# Fitting an antibody to sporulation initiation phosphotransferase F

How can one antibody surface suit an exposed, greasy helix, a cluster of acidic side chains and several nearby positive charges? That is the problem posed by this site on sporulation initiation phosphotransferase F from Oceanobacillus. All structures and binding changes described here are computed, not measured.

Target sequence: MTQSILIVDDQIGIRMLLQEVFQTAGYRTSLAKNGKEAVEHLSESPCDLVVLDYHIPVYNGKAVMQKIKQMRVEAKTIIITGLPEVAKQELGENLPEEIISKPFNVAKLCHVVEEILKKNE

Starting antibody Fv: VH: QVQLQQSGPRLVRPSQTLSLTCAISGDSVSSKYVLWNWIRQSPSRGLEWLGYTIYFGGWSNDYAVSVKSRITVNPDTSRNQFTLQLNSVTPEDTALYYCARGDLDELLTYWGQGTLVTVSS VL: QSALTQPASVSGSPGQSITISCTGTSSDEARIGRISWYQQHPDKAPKVLLYYVYKRPSGVSSRFSGSKSGNTASLTISGLQAEDQADYHCSSHDEDGRLVFGGGTKLTVL

The predicted pose of the binder on its target:
């Protein structure tokens, strides 16, 4: 079964990059440009992984993480941020599977995604 | 080294179209995931982002709400440049215009030299 | 569009430290977490000074530092020098990911 990834970032260049990278790796992808779109997508369609920019508008990354927990969505999560220690402190106990620093290495990100989704099995 | 060289008229009459060109050396206008921006600066409004073009499997644009109905940013791959067209100008469009190269998070690391455009009759 | 508010001017004497603020609305806390700062000397294009609040590109002096608290980011210049006399602009993004600048701050070195 083809695994699915929701990409959440308000920057079009990052959404386009990650969509190309993950589709080339064999995943299905969906896009959201803000936290509201992300929560709406998760409420309507299951996905296996959310790759989430922490600094997004409307619902920020902390709020999206809280909504995922509140909705009991089974998706795994990766947060991408230029301020990883700040994000870790703000999230407290509600941590994603990984926090990845911006700028990020595409090959490393793909490896992290593969490892997380293997554990999902 | 990436360098951006601007050209275009310095005087435009009201109701006409302002047209500016930004020539690129050291990079390609069709480089993936690079945002090619126009910004203007005036005493009353400071720095004001106007719009960009970006290439990924095709061209995409975004524009500031304040000028969205009048602006076009076009790439020219054969000349390795991009242009600003701003229609129906008024004296309020008088400003120093810059082109700039942005990374995926819109950090503007390379700027053109600036073109002061005066809109008057 | 959300505004980023900066003081119009600040001044300081050589050797002193000064701070320039950049304040968003209360809904802008996440946006303040990715503030960039640009330095602009007269008749020149802006130059990147800081990004992601406090990160310095290669070649930028450690006299320039950044911080944030709530919905306010701050640029601090220590050991003020005559060449620091310039305009300083903060920037971030609006709700649609569009680039937004603060109004700019003129720094005068006395």
């Amino acid at each position: 079964m083809t695994q699915s990834i929701l990409i959440v970032d308000d920057q079009i260049g990052i959404r386009m990059l990650l969509q190309e990278v993950f589709q080339t790796a064999g995943y299905r992808t969906s896009l959201a440009k803000n936290g509201k779109e992300a929560v709406e997508h998760l409420s309507e369609s299951p996905c296996d992984l959310v790759v989430l920019d922490y600094h997004i508008p409307v619902y920020n990354g902390k709020a999206v993480m809280q909504k995922i927990k509140q909705m009991r969505v089974e998706a795994k999560t990766i947060i991408i941020t230029g301020l990883p220690e700040v994000a870790k402190q703000e999230l407290g106990e509600n941590l994603p599977e990984e926090i990845i620093s911006k700028p990020f290495n595409v090959a490393k990100l793909c490896h992290v995604v593969e490892e997380i989704l293997k554990k999902n099995e | 080294q990436v360098q951006l060289q601007q050209s275009g008229p310095r005087l435009v009459r009201p109701s006409q179209t302002l047209s500016l060109t930004c020539a690129i050396s050291g990079d390609s206008v069709s480089s993936k995931y690079v945002l090619w921006n126009w910004i203007r600066q005036s005493p009353s409004r400071g720095l004001e982002w106007l719009g960009y073009t970006i290439y990924f499997g095709g061209w995409s644009n975004d524009y500031a709400v304040s000028v969205k109905s009048r602006i076009t940013v076009n790439p020219d791959t054969s000349r390795n440049q991009f242009t600003l067209q701003l229609n129906s100008v008024t004296p309020e469009d008088t400003a120093l215009y810059y082109c700039a190269r942005g990374d995926l998070d819109e950090l503007l690391t390379y700027w053109g030299q600036g073109t002061l455009v005066t809109v008057s009759s | 569009q959300s505004a980023l508010t900066q003081p119009a001017s600040v001044s300081g004497s050589p050797g002193q430290s000064i701070t320039i603020s950049c304040t968003g609305t209360s809904s802008d806390e996440a946006r303040i977490g990715r503030i960039s700062w640009y330095q602009q000397h007269p008749d020149k294009a802006p130059k990147v000074l800081l990004y992601y609040v406090y990160k310095r590109p290669s070649g930028v002096s450690s006299r320039f530092s950044g911080s944030k608290s709530g919905n306010t980011a701050s640029l601090t210049i220590s050991g003020l020098q005559a060449e620091d006399q310039a305009d300083y602009h903060c920037s971030s993004h609006d709700e649609d990911g569009r680039l937004v600048f603060g109004g700019g701050t003129k720094l005068t070195v006395l």

Numbering is sequential along each chain. Each design is compared with the parent sequence, meaning the best one so far.

## Heavy-chain D105V

Is predicted binding up, down or flat after heavy-chain D105V?

Down. The aspartate forms a salt bridge with target K102, whereas valine makes a backbone hydrogen bond to target Q11. The small nonpolar side chain may offer too little in exchange for the charge pair, and it is not kept.

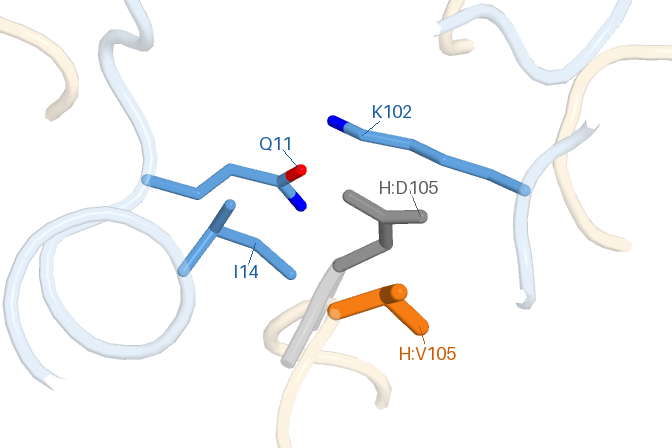
Heavy-chain D105V, with the old side chain gray, the new one orange, and target Q11, I14 and K102 blue. The close-ups each come from a single predicted structure, whose polar contacts are dashed; the text goes by what most predictions agree on, which may be fewer bonds.

## Light-chain A30L

Is modelled binding tighter or looser after light-chain A30L?

Neither, really. Alanine's backbone hydrogen bond to target H55 gives way to leucine resting against target N60. The trade appears about even, and alanine stays.

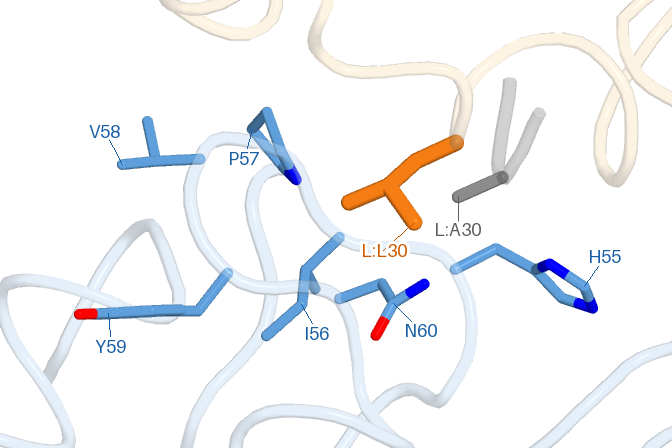
Light-chain A30L with the target stretch from H55 to N60.

## Heavy-chain E106D and light-chain H93I

How do heavy-chain E106D and light-chain H93I change predicted affinity?

They probably lower it sharply. The glutamate only grazes target Q11; aspartate hydrogen-bonds to it but sits near the like charge of target D10. Isoleucine exchanges histidine's contact with target Q11 for one with P57, and heavy-chain D105 loses its salt bridge. Repulsion may contribute, though neither substitution is tested alone.

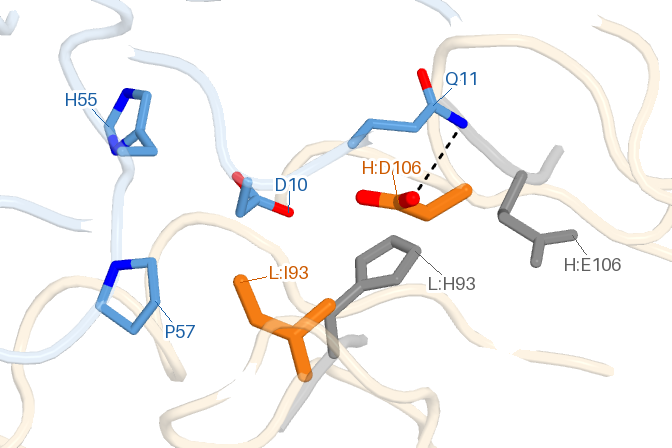
Light-chain H93I and heavy-chain E106D with target D10, Q11, H55 and P57.

## Heavy-chain Y33R and L104T, light-chain K55M and D94V

Suppose heavy-chain Y33R and L104T and light-chain K55M and D94V were present. Would this be a poorer binder?

Yes, a far poorer one is predicted, with no reliable bound structure. In the parent sequence, heavy-chain Y33 and L104 cover the target helix at G13, I14 and L17, while light-chain K55 hydrogen-bonds to the backbone of target G82. Polar replacements may suit that helix badly, but the blame cannot be apportioned.

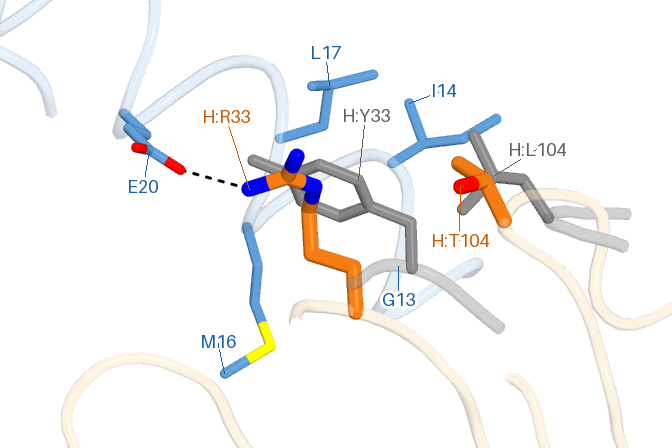
Heavy-chain Y33R and L104T with target G13, I14, M16, L17 and E20.

## Heavy-chain Y52Q, F56V and D105V, light-chain K55N

Were the binder to carry heavy-chain Y52Q, F56V and D105V with light-chain K55N, how would it fare?

Likely worse than the parent sequence. Heavy-chain Q52 retains little of tyrosine's contact with target I12, and light-chain N55 loses the hydrogen bond to target G82. Heavy-chain V56 still meets the helix, while V105 touches target K102 without a charge to pair with it. Several losses may add up.

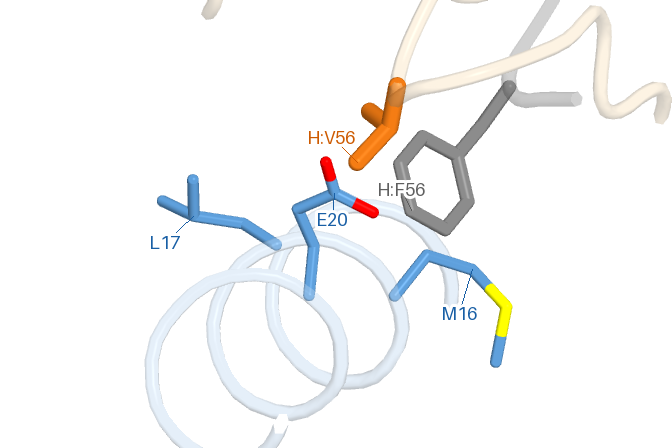
Heavy-chain F56V with target M16, L17 and E20.

## Heavy-chain F56R

Does computed binding go up, go down or stay flat with heavy-chain F56R?

Down. Phenylalanine in CDR-H2 lies against target M16 and E20, and arginine keeps only M16. No salt bridge to E20 appears, a reminder that nearby opposite charges need not pair.

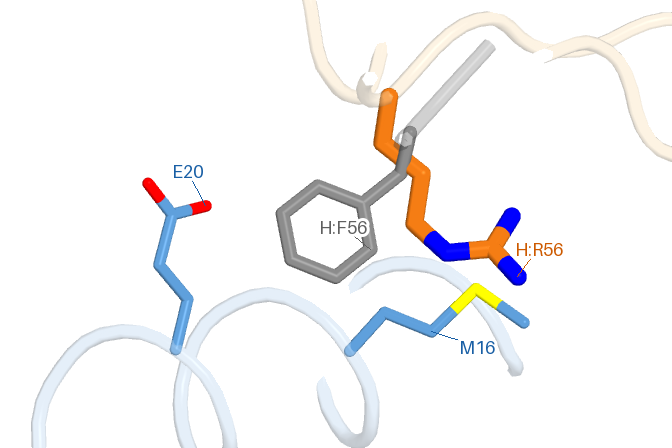
Heavy-chain F56R with target M16 and E20.

## Light-chain A30K

Should we expect tighter or looser binding after light-chain A30K?

Much looser, and the complex cannot be modelled with confidence. Alanine sits beside target H55. Since leucine is tolerated here, lysine's charge or reach is a likelier cause than bulk alone.

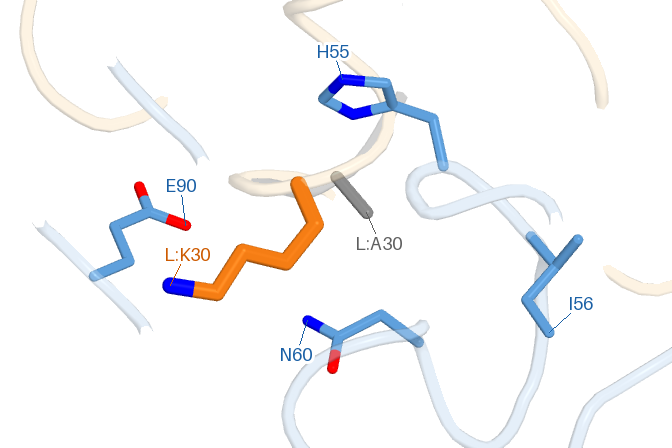
Light-chain A30K with target H55, I56, N60 and E90.

## Heavy-chain L104F

What does heavy-chain L104F do to predicted affinity?

It probably lowers it. Leucine in CDR-H3 nestles against target G13 and I14, whereas phenylalanine shifts to I14 and L17. Neighbouring heavy-chain D105 also ends up near target D9, another acid, so the larger ring may unsettle the loop.

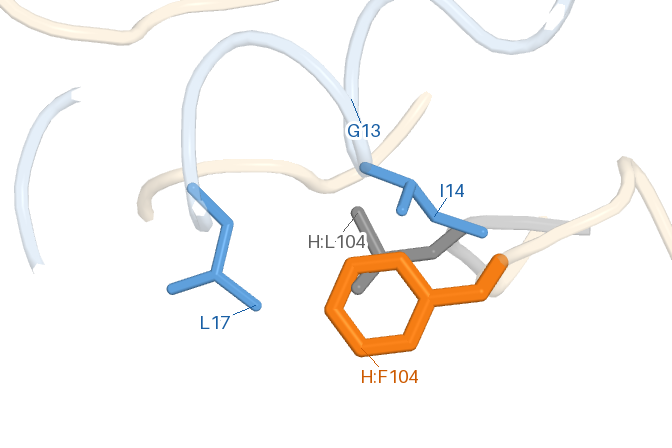
Heavy-chain L104F with target G13, I14 and L17.

## Heavy-chain L104F and light-chain R34H

Suppose heavy-chain L104F came with light-chain R34H. Would binding suffer?

Yes, severely in the prediction, which finds no dependable placement. The arginine forms salt bridges with target D10 and D53, which a shorter, mostly neutral histidine is unlikely to preserve. The drop exceeds that for L104F alone, suggesting that this positive charge matters.

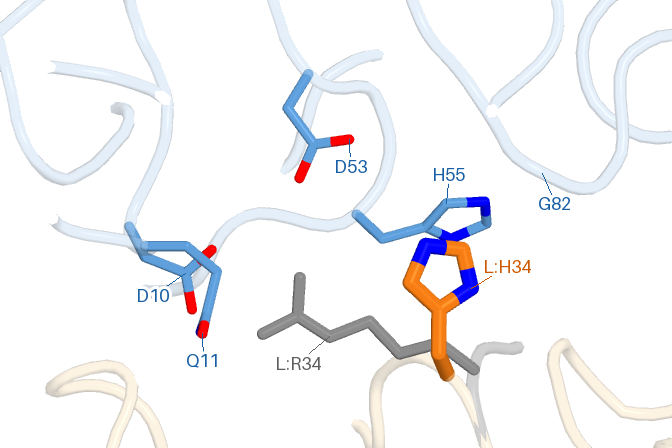
Light-chain R34H laid onto the earlier design's pose, with target D10, D53 and H55.

## Heavy-chain Y52F and D105N, light-chain Y52E and V53A

How would a design carrying heavy-chain Y52F and D105N with light-chain Y52E and V53A fare?

Likely far worse than the parent sequence, and its contacts are too uncertain to read. Light-chain Y52 ordinarily leans on target H55, G82 and L83. Replacing that ring with an acid while neutralizing the partner of target K102 could be costly, but the effects are not separated.

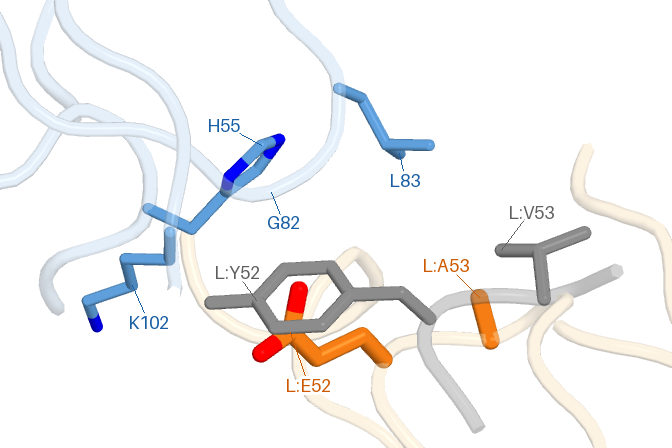
Light-chain Y52E and V53A with target H55, G82, L83 and K102.

## Light-chain D94E

Up, down or flat: where does predicted binding go after light-chain D94E?

Far down, with no trustworthy model of the complex. This CDR-L3 aspartate merely brushes target P57, and glutamate keeps its charge, so the contacts do not explain the result. The starting antibody remains the parent sequence.

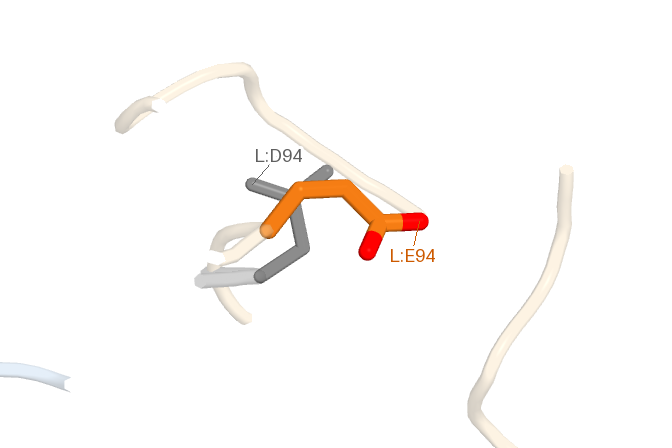
Light-chain D94E, with no target residue close enough to be drawn.

## Light-chain Y54N

Is computed binding tighter or looser after light-chain Y54N?

Tighter, and this becomes the parent sequence. Asparagine in CDR-L2 gives up most of tyrosine's contact with target L83. Elsewhere, heavy-chain I54 and L104 gain contacts with target I12 and L17 respectively, and heavy-chain D105 trades its salt bridge for a backbone hydrogen bond to target Q11. The benefit may come indirectly, from better seating on the helix.

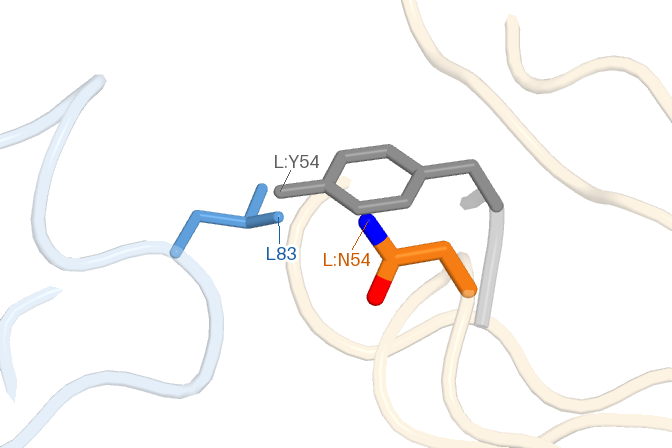
Light-chain Y54N with target L83.

## Heavy-chain D105Y and light-chain G97S

How do heavy-chain D105Y and light-chain G97S change modelled affinity?

They probably raise it, and both are carried forward. Tyrosine keeps the backbone bond to target Q11, spreads over target I14, K102 and P103, and hydrogen-bonds to the backbone of target F104. Serine hydrogen-bonds to target D10, which glycine scarcely reaches. Either could help offset the salt bridge lost between light-chain R34 and target D53.

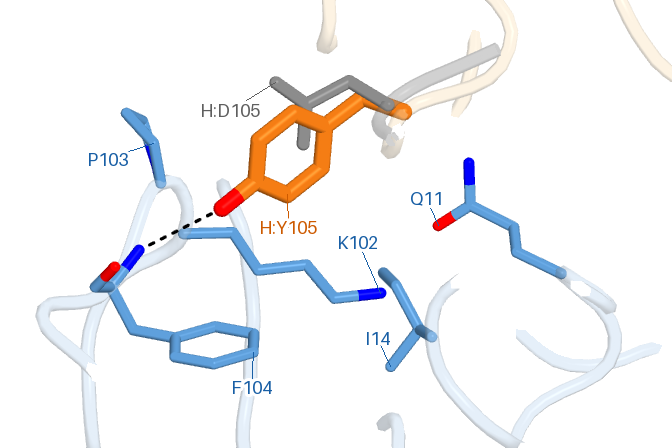
Heavy-chain D105Y with target Q11, I14, K102, P103 and F104.

## Heavy-chain L104F, Y105V and E106S, light-chain S97G

Suppose heavy-chain L104F, Y105V and E106S and light-chain S97G were present. Would the binder be poorer?

Yes, it is predicted to be much poorer, and no convincing bound arrangement emerges. These substitutions remove the newly gained tyrosine and serine, alter the leucine on the helix and shorten the glutamate touching target Q11. The combined loss of fit is a plausible cause, and none is kept.

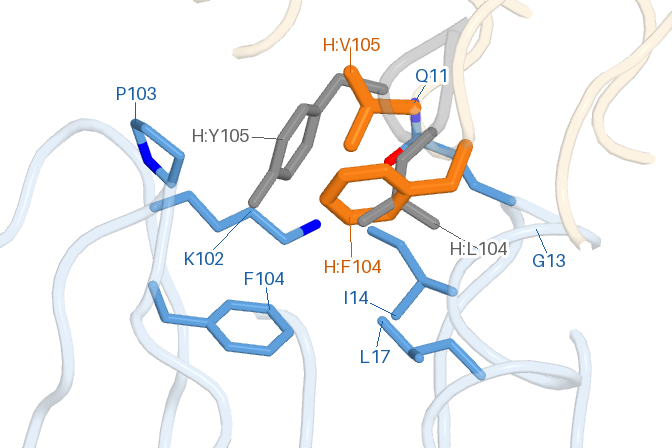
Heavy-chain L104F and Y105V with target G13, I14, L17, K102 and P103.

## Heavy-chain F56D, light-chain R31G, R34K and D94E

Were the binder to carry heavy-chain F56D with light-chain R31G, R34K and D94E, how would it compare?

Likely better than the parent sequence, which it replaces. Light-chain K34 pairs with both target D10 and D53, where the parent's arginine pairs only with D10. Heavy-chain D56 keeps contact with target M16 but not E20. Light-chain positions 31 and 94 make little target contact before or after, and light-chain S97 lets go of target D10.

The restored salt bridge is an attractive explanation, but no design isolates it. D94E, so damaging alone, is tolerated in this setting.

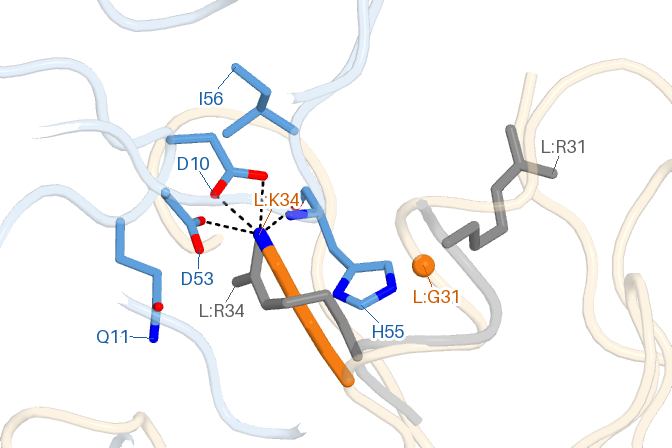
Light-chain R34K and R31G with target D10, Q11, D53, H55 and I56.

## Heavy-chain L104F, light-chain A30W, H93K and D96R

Is predicted binding up, down or flat after heavy-chain L104F with light-chain A30W, H93K and D96R?

Down, so the parent sequence stands. Phenylalanine retains leucine's helix contacts, tryptophan adds target D10 and P57 to alanine's contacts, and lysine swaps histidine's contact with target Q11 for a salt bridge to D10. However, light-chain D96 pairs with target R15 and K33, and arginine there holds no lasting contact. That charge reversal may outweigh the gains.

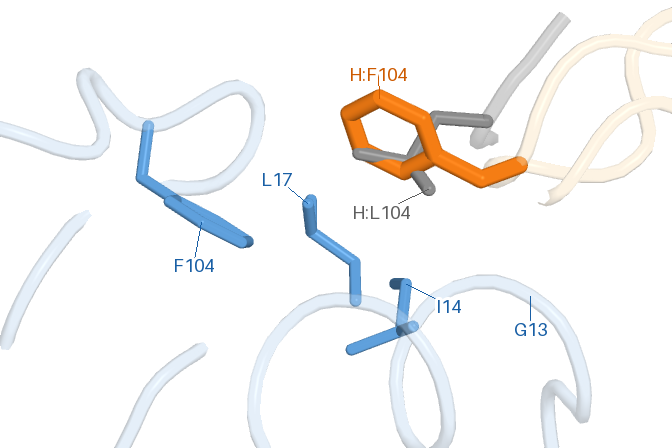
Heavy-chain L104F with target G13, I14, L17 and F104.

## The resulting design

Which design is best overall? It carries heavy-chain F56D and D105Y with light-chain R31G, R34K, Y54N, D94E and G97S. Its predicted binding is far better than the starting antibody's, and its interface is confidently modelled.

Final sequence: VH: QVQLQQSGPRLVRPSQTLSLTCAISGDSVSSKYVLWNWIRQSPSRGLEWLGYTIYDGGWSNDYAVSVKSRITVNPDTSRNQFTLQLNSVTPEDTALYYCARGDLYELLTYWGQGTLVTVSS VL: QSALTQPASVSGSPGQSITISCTGTSSDEAGIGKISWYQQHPDKAPKVLLYYVNKRPSGVSSRFSGSKSGNTASLTISGLQAEDQADYHCSSHEEDSRLVFGGGTKLTVL

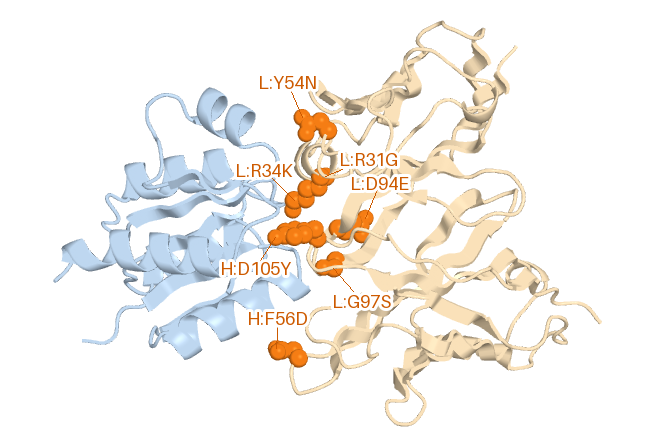
The whole final complex, with the target pale blue, the binder pale orange and side chains that differ from the start as orange spheres.

## What does this target want from a binder?

Along the target helix, the predictions favor nonpolar cover from heavy-chain Y33, I54 and L104, with heavy-chain K32 pairing with target E20. At heavy-chain 105 they favor tyrosine, whose polar-tipped ring spans target I14 and the loop from K102 to F104.

From the light chain they favor matched charges: a long, positive side chain at 34 for target D10 and D53, and an acid at 96 for target R15 and K33. Light-chain Y52 and K55 add aromatic contact and a hydrogen bond at target G82.

The predictions disfavor heavy-chain L104F, D105V and F56R and light-chain A30K, each tested alone. They also disfavor combinations that strip nonpolar cover from the helix or remove the matched light-chain charges. Even a conservative substitution such as light-chain D94E needs judging in the sequence that will carry it.